The surface covered by the binder was mostly helical, with a few loop residues and a mixture of nonpolar and charged side chains. It belonged to a target known as nucleotidyltransferase substrate binding protein like protein, and the binder was a nanobody.

Target sequence: MRDDSLRFQDIQSAIENIEKYSKCTRQEFMQNELLQVWVVHHLQMIGKAARGISSESRERLSSIPWPKIIGLRNILVHHYFSIDPEEIWRVLEMDIPKLKADLEKITASTNGKDK

Starting nanobody: EVQLVESGGGLVQPGGSLRLSCAASGRTDWIVAMAWYRQAPGKGRELVAGIFLELYKEYADSVKGRFTISRDNAKNTLYLQMNSLRPEDTAVYYCAALVSEDEYITLDNAEQYNYWGQGTLVTVSS

Backbone model:
């Protein structure tokens, strides 16, 4: 569906917003509550956008762990105060770069075929 | 498909310890939640402990402070460390896994889990 393209753009924009202010050390992140809230907000936006992607596109792109991305939003919405900020840092450090790379690969493959 | 295989059950005296393991195989990248349930003879299955992703853990009141759930994603293995065991902990212990895109997931709802192991018996007696 053409709306899937907009949802992919929403995910990419949220990743860019996370990166805008998260060029910092782990210690700086752990001491900065406003940055933690900023990152959590955009992680929720990623999950919301992912849920809006058609099941056909999610199945076609099954190397991306869609259930985990959507599930992360569920945890953050309902259990945020139970979550150690260090676990959010791990998502930033380990999971966001992988998602970014996977999305860029898909975009580059499409653009390469057009040009 | 996800397959779950439990191990580590056995006979132990009151006050003793056991560590249960649940090896997951198949499409494990899609698992959002895993849990240990137990079933004593003549009773329904009840939640012992659950883990939602690696971020949120929940325990039955009767095991808090004695049992610890953990997950090793590199080995795709769920653990239950059971300390200070009591005769009322005697049951068949089941590993469960959930693959879902639902917005609302409840660790203590046994009907949500799509995959179950065969169970491992834990007996606590003198």
């Amino acid at each position: 569906m053409r709306d899937d393209s907009l949802r992919f753009q929403d995910i990419q924009s949220a990743i860019e917003n996370i990166e805008k202010y998260s060029k910092c050390t782990r210690q700086e992140f752990m001491q900065n509550e406003l940055l933690q809230v900023w990152v959590v907000h955009h992680l929720q936006m990623i999950g919301k956008a992912a849920r809006g992607i058609s099941s056909e596109s999610r199945e076609r792109l099954s190397s991306i762990p869609w259930p985990k991305i959507i599930g992360l939003r569920n945890i953050l919405v309902h259990h945020y105060f139970s979550i150690d900020p260090e676990e959010i840092w791990r998502v930033l450090e380990m999971d966001i770069p992988k998602l970014k790379a996977d999305l860029e690969k898909i975009t580059a493959s499409t653009n390469g075929k057009d040009k | 498909e996800v397959q779950l295989v439990e191990s580590g059950g056995g006979l132990v005296q009151p006050g003793g310890s056991l560590r249960l393991s649940c090896a997951a195989s198949g499409r494990t990248d899609w698992i959002v939640a895993m849990a240990w349930y137990r079933q004593a003879p003549g009773k329904g299955r009840e939640l012992v402990a659950g883990i939602f992703l690696e971020l949120y853990k929940e325990y039955a009141d009767s095991v808090k402070g004695r049992f610890t759930i953990s997950r090793d994603n590199a080995k795709n293995t769920l653990y239950l460390q059971m300390n200070s065991l009591r005769p009322e902990d005697t049951a068949v212990y089941y590993c469960a896994a959930l693959v879902s895109e639902d917005e609302y997931i409840t660790l203590d709802n046994a009907e949500q889990y799509n995959y179950w192991g065969q169970g491992t018996l834990v007996t606590v007696s003198s």

All structures and changes in binding were computed rather than measured. Numbering runs sequentially along each chain, not by an antibody scheme. Each trial made several swaps in the template, the best binder so far, and only an improvement was carried forward.

In trial 1, with I31T, V32W and E103D in place, the binder was predicted to bind worse. V32 in CDR1 had rested on target P67, while E103 in CDR3 formed a salt bridge with target R73. The variant could not be placed reliably, so crowding by tryptophan and the shorter reach of aspartate were only possible causes.

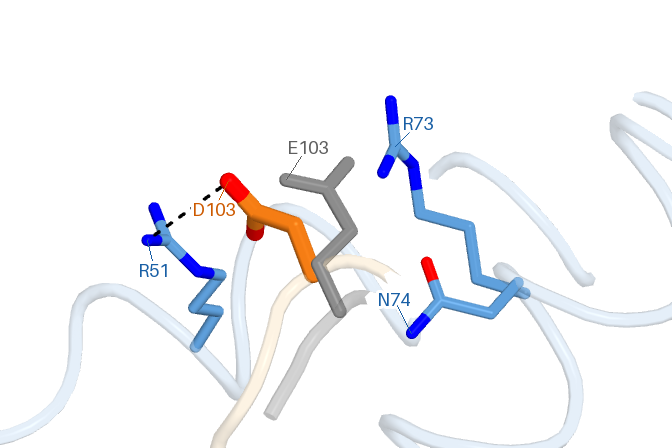
E103D beside target R51, R73 and N74, with the old side chain gray, the new one orange and target residues blue. In every panel, a dashed line is a polar contact in that particular model; the discussion ignores those that don't recur across predictions.

In trial 2, T28W, D29Y and D102T lowered the predicted affinity. T28 and D29 in CDR1 had only grazed the target around K68, and D102 in CDR3 had brushed target R51 and N74. Such light contacts did not explain the loss, and the variant's position was uncertain.

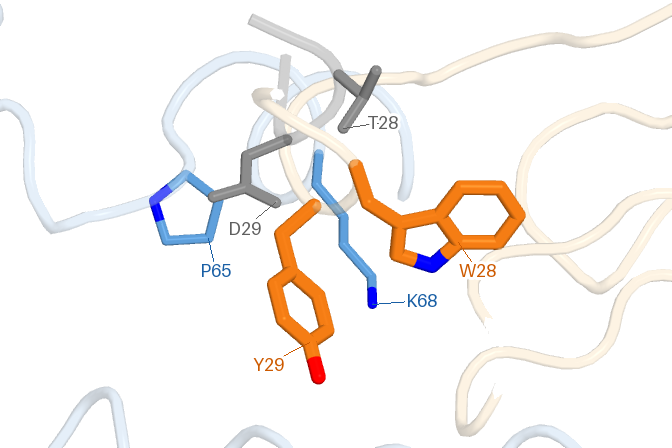
T28W and D29Y near target P65 and K68.

For trial 3, the F52M, Y56N and E101D variant, binding was expected to be far weaker than the template's. In CDR2, F52 had covered target G71 and I75, and Y56 target H79 and S82. E101 had paired with target R58. Aspartate, one methylene shorter, might have missed that partner, but no dependable structure emerged to show it.

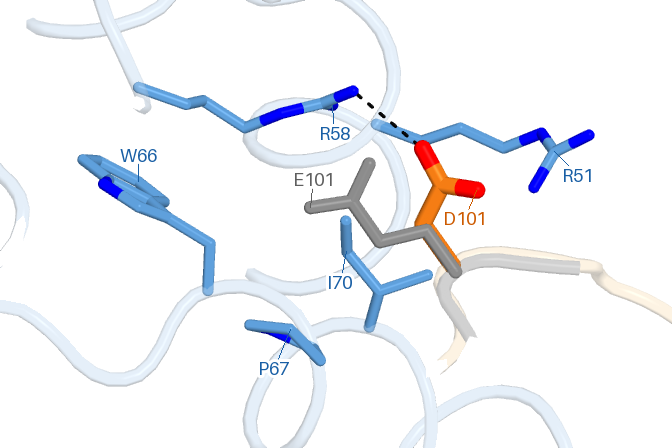
E101D among target R51, R58, P67 and I70.

In trial 4, the complex bearing L53R, L55F and S100G was modelled as far looser, with no settled geometry. L53 had lain against target K68, G71, L72 and I75, and L55 against target I75 and E87, while S100 made little contact. Arginine plausibly suited neither the nonpolar patch nor the neighboring lysine.

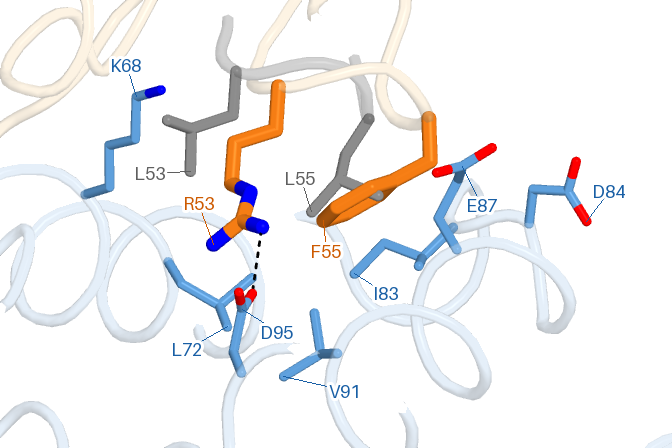
L53R and L55F near target K68, L72, I83 and E87.

With F52M, E54I and Y56R in trial 5, predicted binding rose sharply, and this variant became the template. E54 had scarcely reached target E87 and R90, whereas I54 nestled among target L72, L76, E87 and I88 and made a main-chain hydrogen bond with target D84. R56 gave up tyrosine's packing, hydrogen-bonded to the target backbone at S82 and I83, and lay against D84. M52 kept target I75 and exchanged G71 for H79.

The whole binder shifted, moving its L55 from target E87 onto H79 and S82. Replacing a carboxylate with hydrocarbon may have let CDR2 settle close enough to pair backbones, although no swap was isolated.

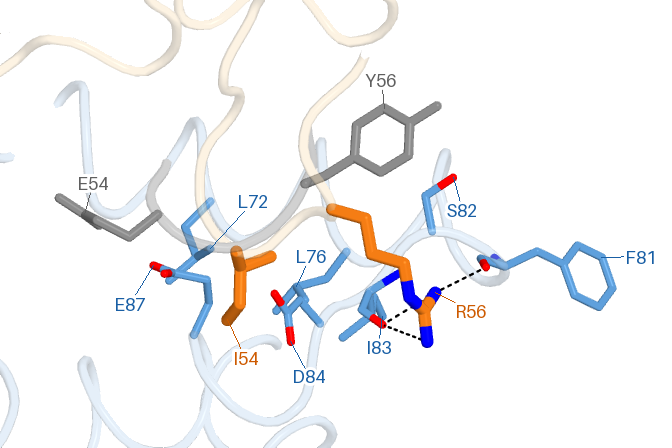
E54I and Y56R with target L72, L76, S82, I83 and D84, the two binders superimposed.

In trial 6, with L55S and Y104D in place, the binder was predicted to bind worse. L55 had spanned target I75, H79, S82 and I83, which serine hardly reached. Y104 had leaned on target H78, while aspartate found no lasting partner. Both swaps probably gave up useful buried surface.

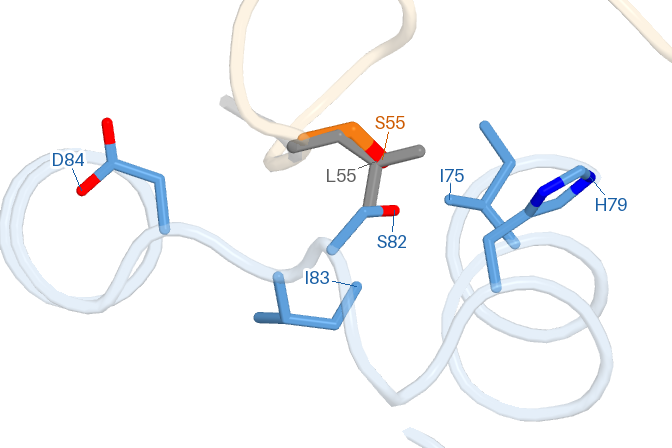
L55S beside target I75, H79, S82 and I83.

In trial 7, M52I, I54V and E101D greatly lowered the computed affinity. I52 lost target H79, V54 lost target L76, and D101 lost both target P67 and the salt bridge to R58. Each swap preserved chemical character but shortened the side chain, which suggested that reach mattered.

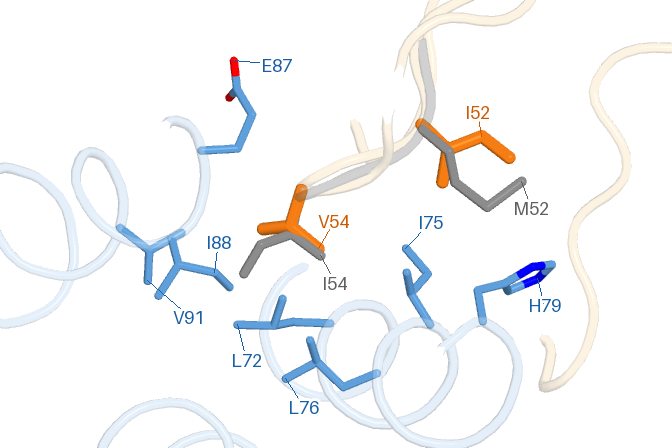
M52I and I54V among target L72, I75, L76 and H79.

For trial 8, the D29E and Y104T variant, binding was expected to be much weaker. E29 slipped away from target P65, and threonine did not replace the tyrosine ring on target H78. Binder R27, W30 and I105 also lost contacts, so the disturbance apparently spread along both CDR1 and CDR3.

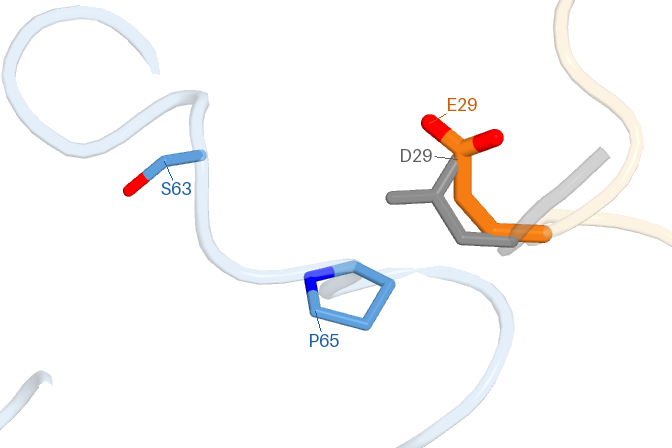
D29E near target S63 and P65.

In trial 9, the complex bearing R56N and E103D was modelled as much looser. N56 kept the main-chain bond to target S82 but lost arginine's contacts with I83 and D84. D103 no longer rested on target H78, although a backbone hydrogen bond linked them. Its new salt bridge with target R51 evidently did not compensate.

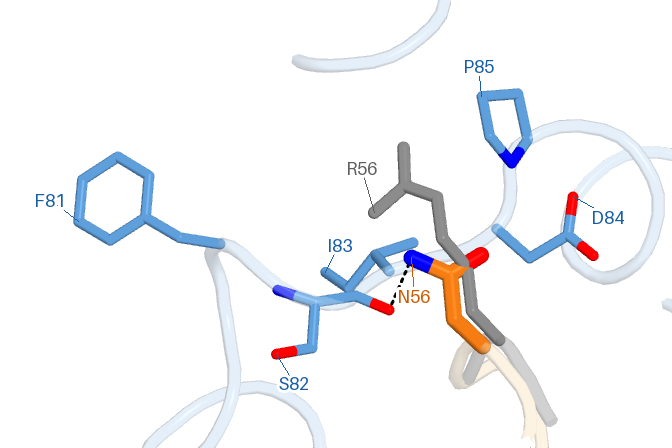
R56N along target F81 to P85.

With D29Q, L53T and R56I in trial 10, predicted binding fell steeply. No trustworthy arrangement was found, leaving only the old contacts as clues. D29 had touched target P65. Threonine offered less hydrocarbon than L53 to target L72 and I75, and an isoleucine side chain could not donate arginine's hydrogen bond to target I83.

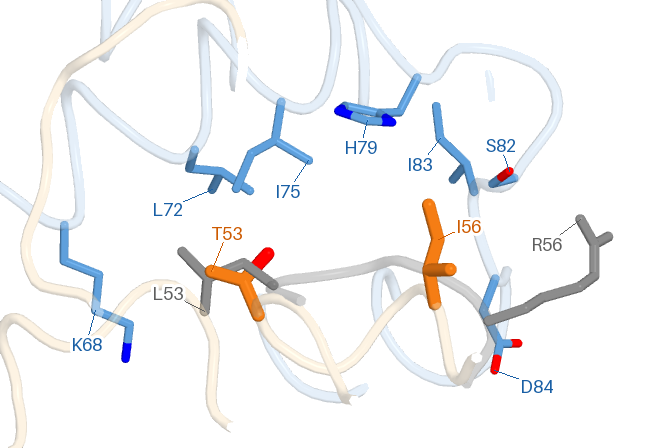
L53T and R56I with target L72, I75, I83 and D84, the two binders superimposed.

In trial 11, with W30L, L53F and L55F in place, the binder was predicted to bind far worse. W30 had covered target P65 and P67, and both leucines had met target I75. Losing a broad ring over the prolines, or forcing rigid rings into leucine sites, could have been responsible, but the model was too uncertain to say.

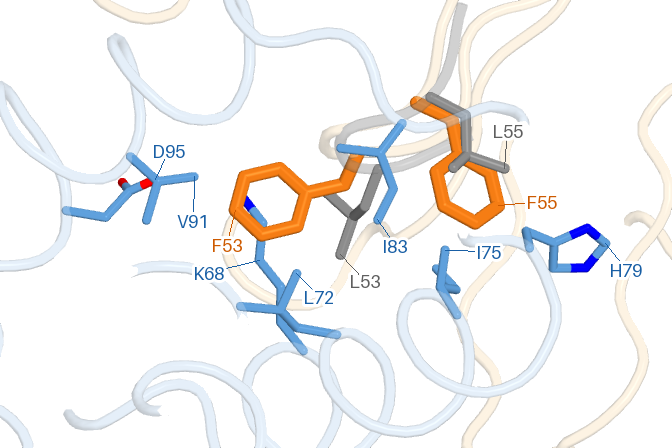
L53F and L55F near target K68, L72, I75 and H79.

In trial 12, L53E and L55S reduced the predicted affinity. E53 formed a salt bridge with target K68 but abandoned L72 and I75, while S55 traded leucine's packing for hydrogen bonds to target S82. Polar groups must shed water to pair, so the new bonds probably repaid less than the lost hydrophobic contact.

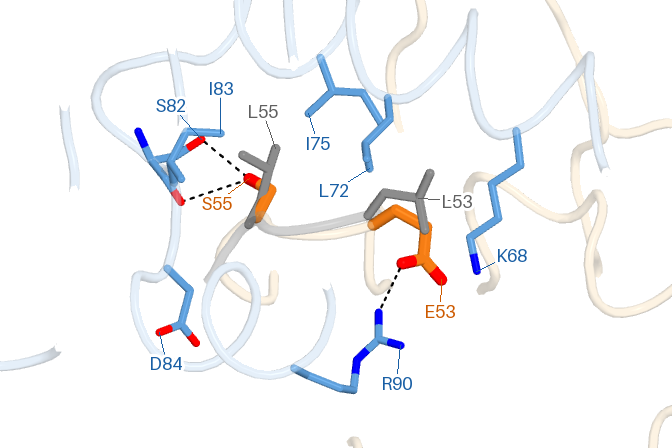
L53E and L55S beside target K68, L72, I75 and S82.

For trial 13, the V32I and L53I variant, binding was expected to be stronger, and it became the template. V32 had only skimmed the surface, whereas I32 reached target K68 and I75. I53 retained leucine's partners, target K68, L72 and I75. The extra carbon at position 32 offered the simplest explanation, although altered branching at 53 may have contributed.

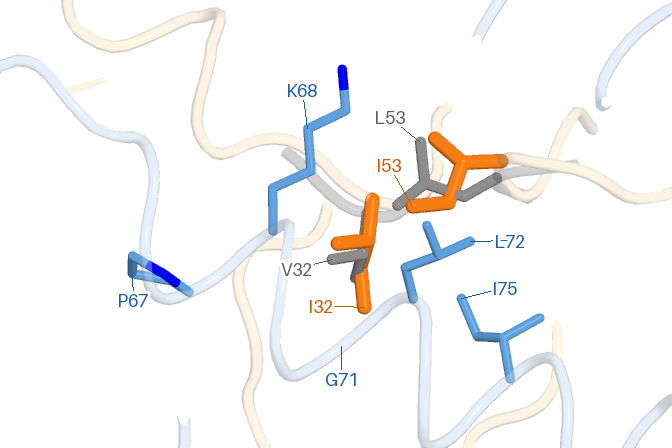
V32I and L53I among target K68, G71, L72 and I75.

In trial 14, the complex bearing I32Q and E101N was modelled as far looser, and its geometry was unresolved. Glutamine put a polar amide where I32 had met target I75, and asparagine removed the charge that E101 had presented to target R58. Either could have been costly.

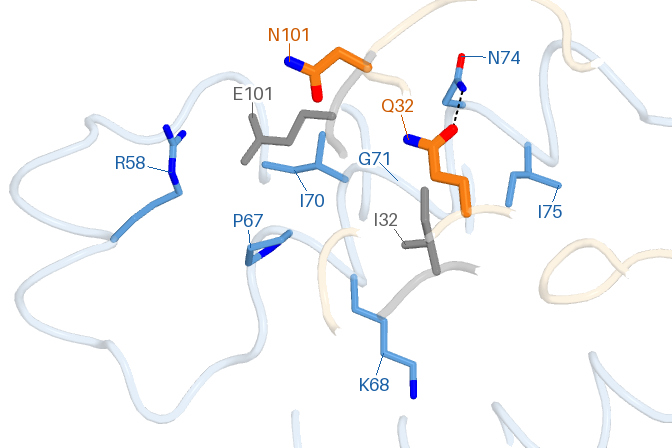
I32Q and E101N near target R58, K68, I70 and I75.

With D29S, L55V and R56S in trial 15, computed binding dropped sharply. S29 drew back from target P65, V55 lost target I75 and H79, and S56 held target S82 but not F81, I83 or D84. The smaller side chains seemed unable to span their sites.

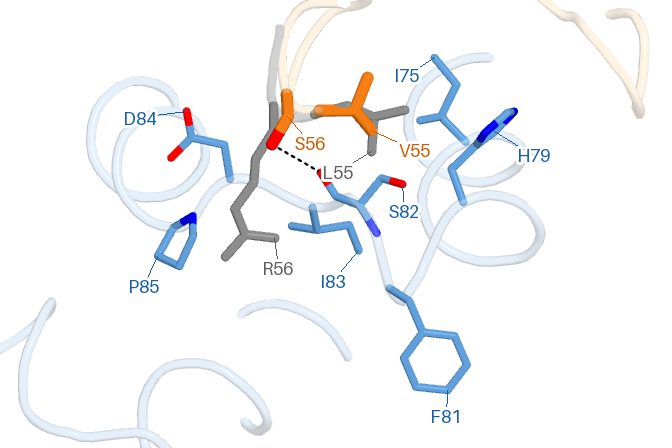
L55V and R56S beside target I75, H79 and F81 to D84.

In trial 16, with L55K and E103H in place, the binder was predicted to bind much worse. K55 lost target I75 and I83. In this template, E103 had formed salt bridges with target R51 and R73 and a hydrogen bond with H78, whereas histidine merely brushed target N74. Both a nonpolar patch and a basic one thus appeared to lose a suitable partner.

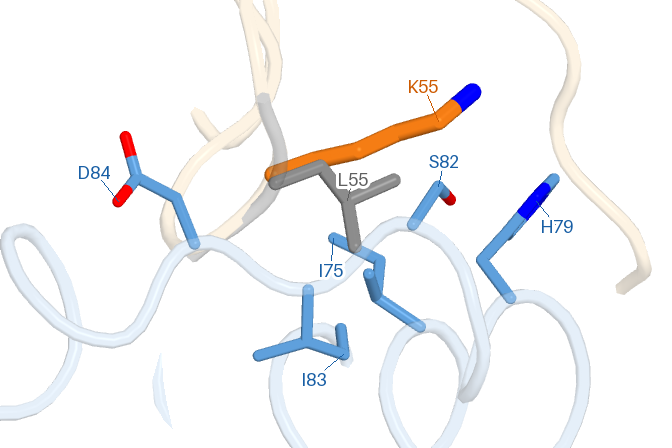
L55K among target I75, H79, S82 and I83.

In trial 17, W30R, I53L and E101D greatly reduced the modelled affinity. R30 still lay on target P65 and P67, but L53 and the unchanged I32 both lost target I75. As in trial 7, D101 failed to reach target R58 and P67, again suggesting a need for glutamate's length.

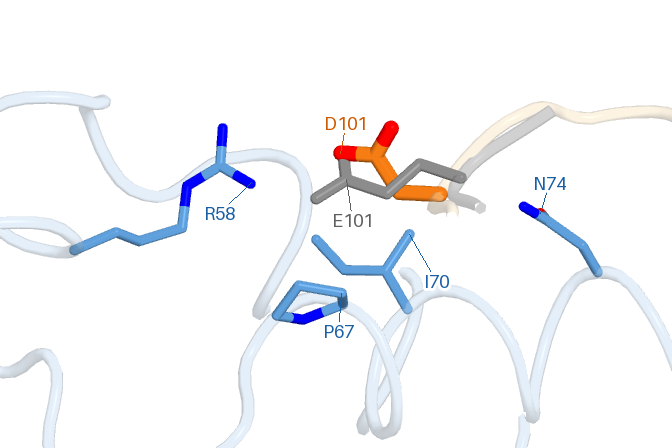
E101D beside target R58, P67, I70 and N74.

For trial 18, the D102E and E103V variant, binding was expected to be weaker. E102 preserved the backbone hydrogen bond with target N74. V103 still touched target H78 but lost the hydrogen bond to it and the salt bridges to R51 and R73, making this swap the likelier cause.

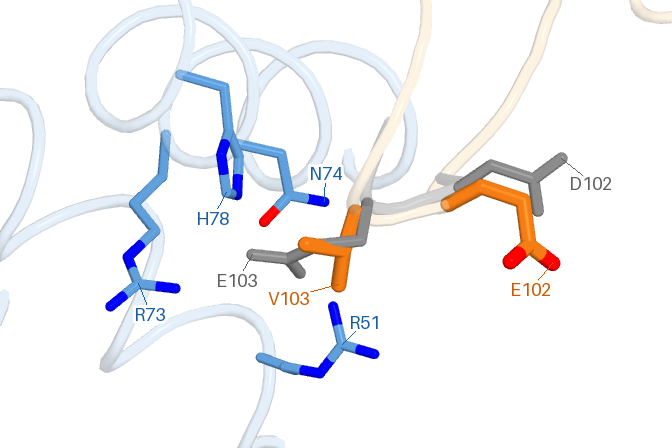
D102E and E103V near target R51, R73, N74 and H78.

The best design overall came from trial 13. It carried V32I, F52M, L53I, E54I and Y56R, had a confidently modelled interface, and was predicted to bind far better than the starting nanobody.

Final sequence: EVQLVESGGGLVQPGGSLRLSCAASGRTDWIIAMAWYRQAPGKGRELVAGIMIILRKEYADSVKGRFTISRDNAKNTLYLQMNSLRPEDTAVYYCAALVSEDEYITLDNAEQYNYWGQGTLVTVSS

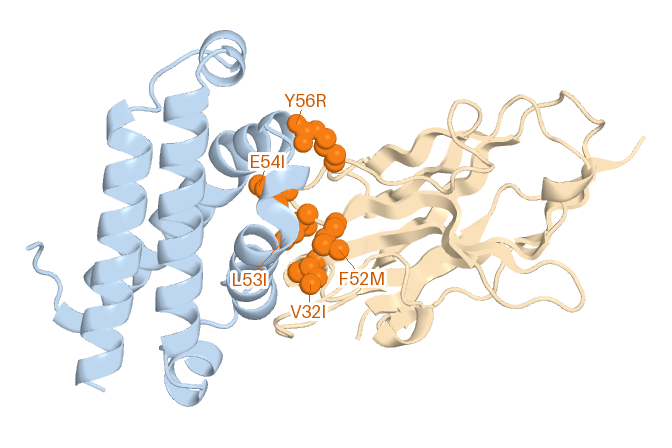
The whole final complex, with the target pale blue, the binder pale orange and side chains that differ from the start as orange spheres.

For this target, the predictions favored an aliphatic center: binder I32, M52, I53, I54 and L55 over the patch around target L72, I75 and L76. Beside it they favored main-chain pairing with target S82 and D84, with a long hydrogen-bond donor, arginine, at binder position 56. In CDR3 they preferred glutamates, E101 for target R58 and E103 for target R51 and R73. Aromatic W30, over the target's prolines, and Y104 also seemed worth keeping.

Because swaps always came in groups, these preferences remained inferences. The predictions disfavored variants that shortened those glutamates or R56, or that put small, polar, charged or aromatic side chains in the aliphatic center, even when a new salt bridge or hydrogen bond appeared.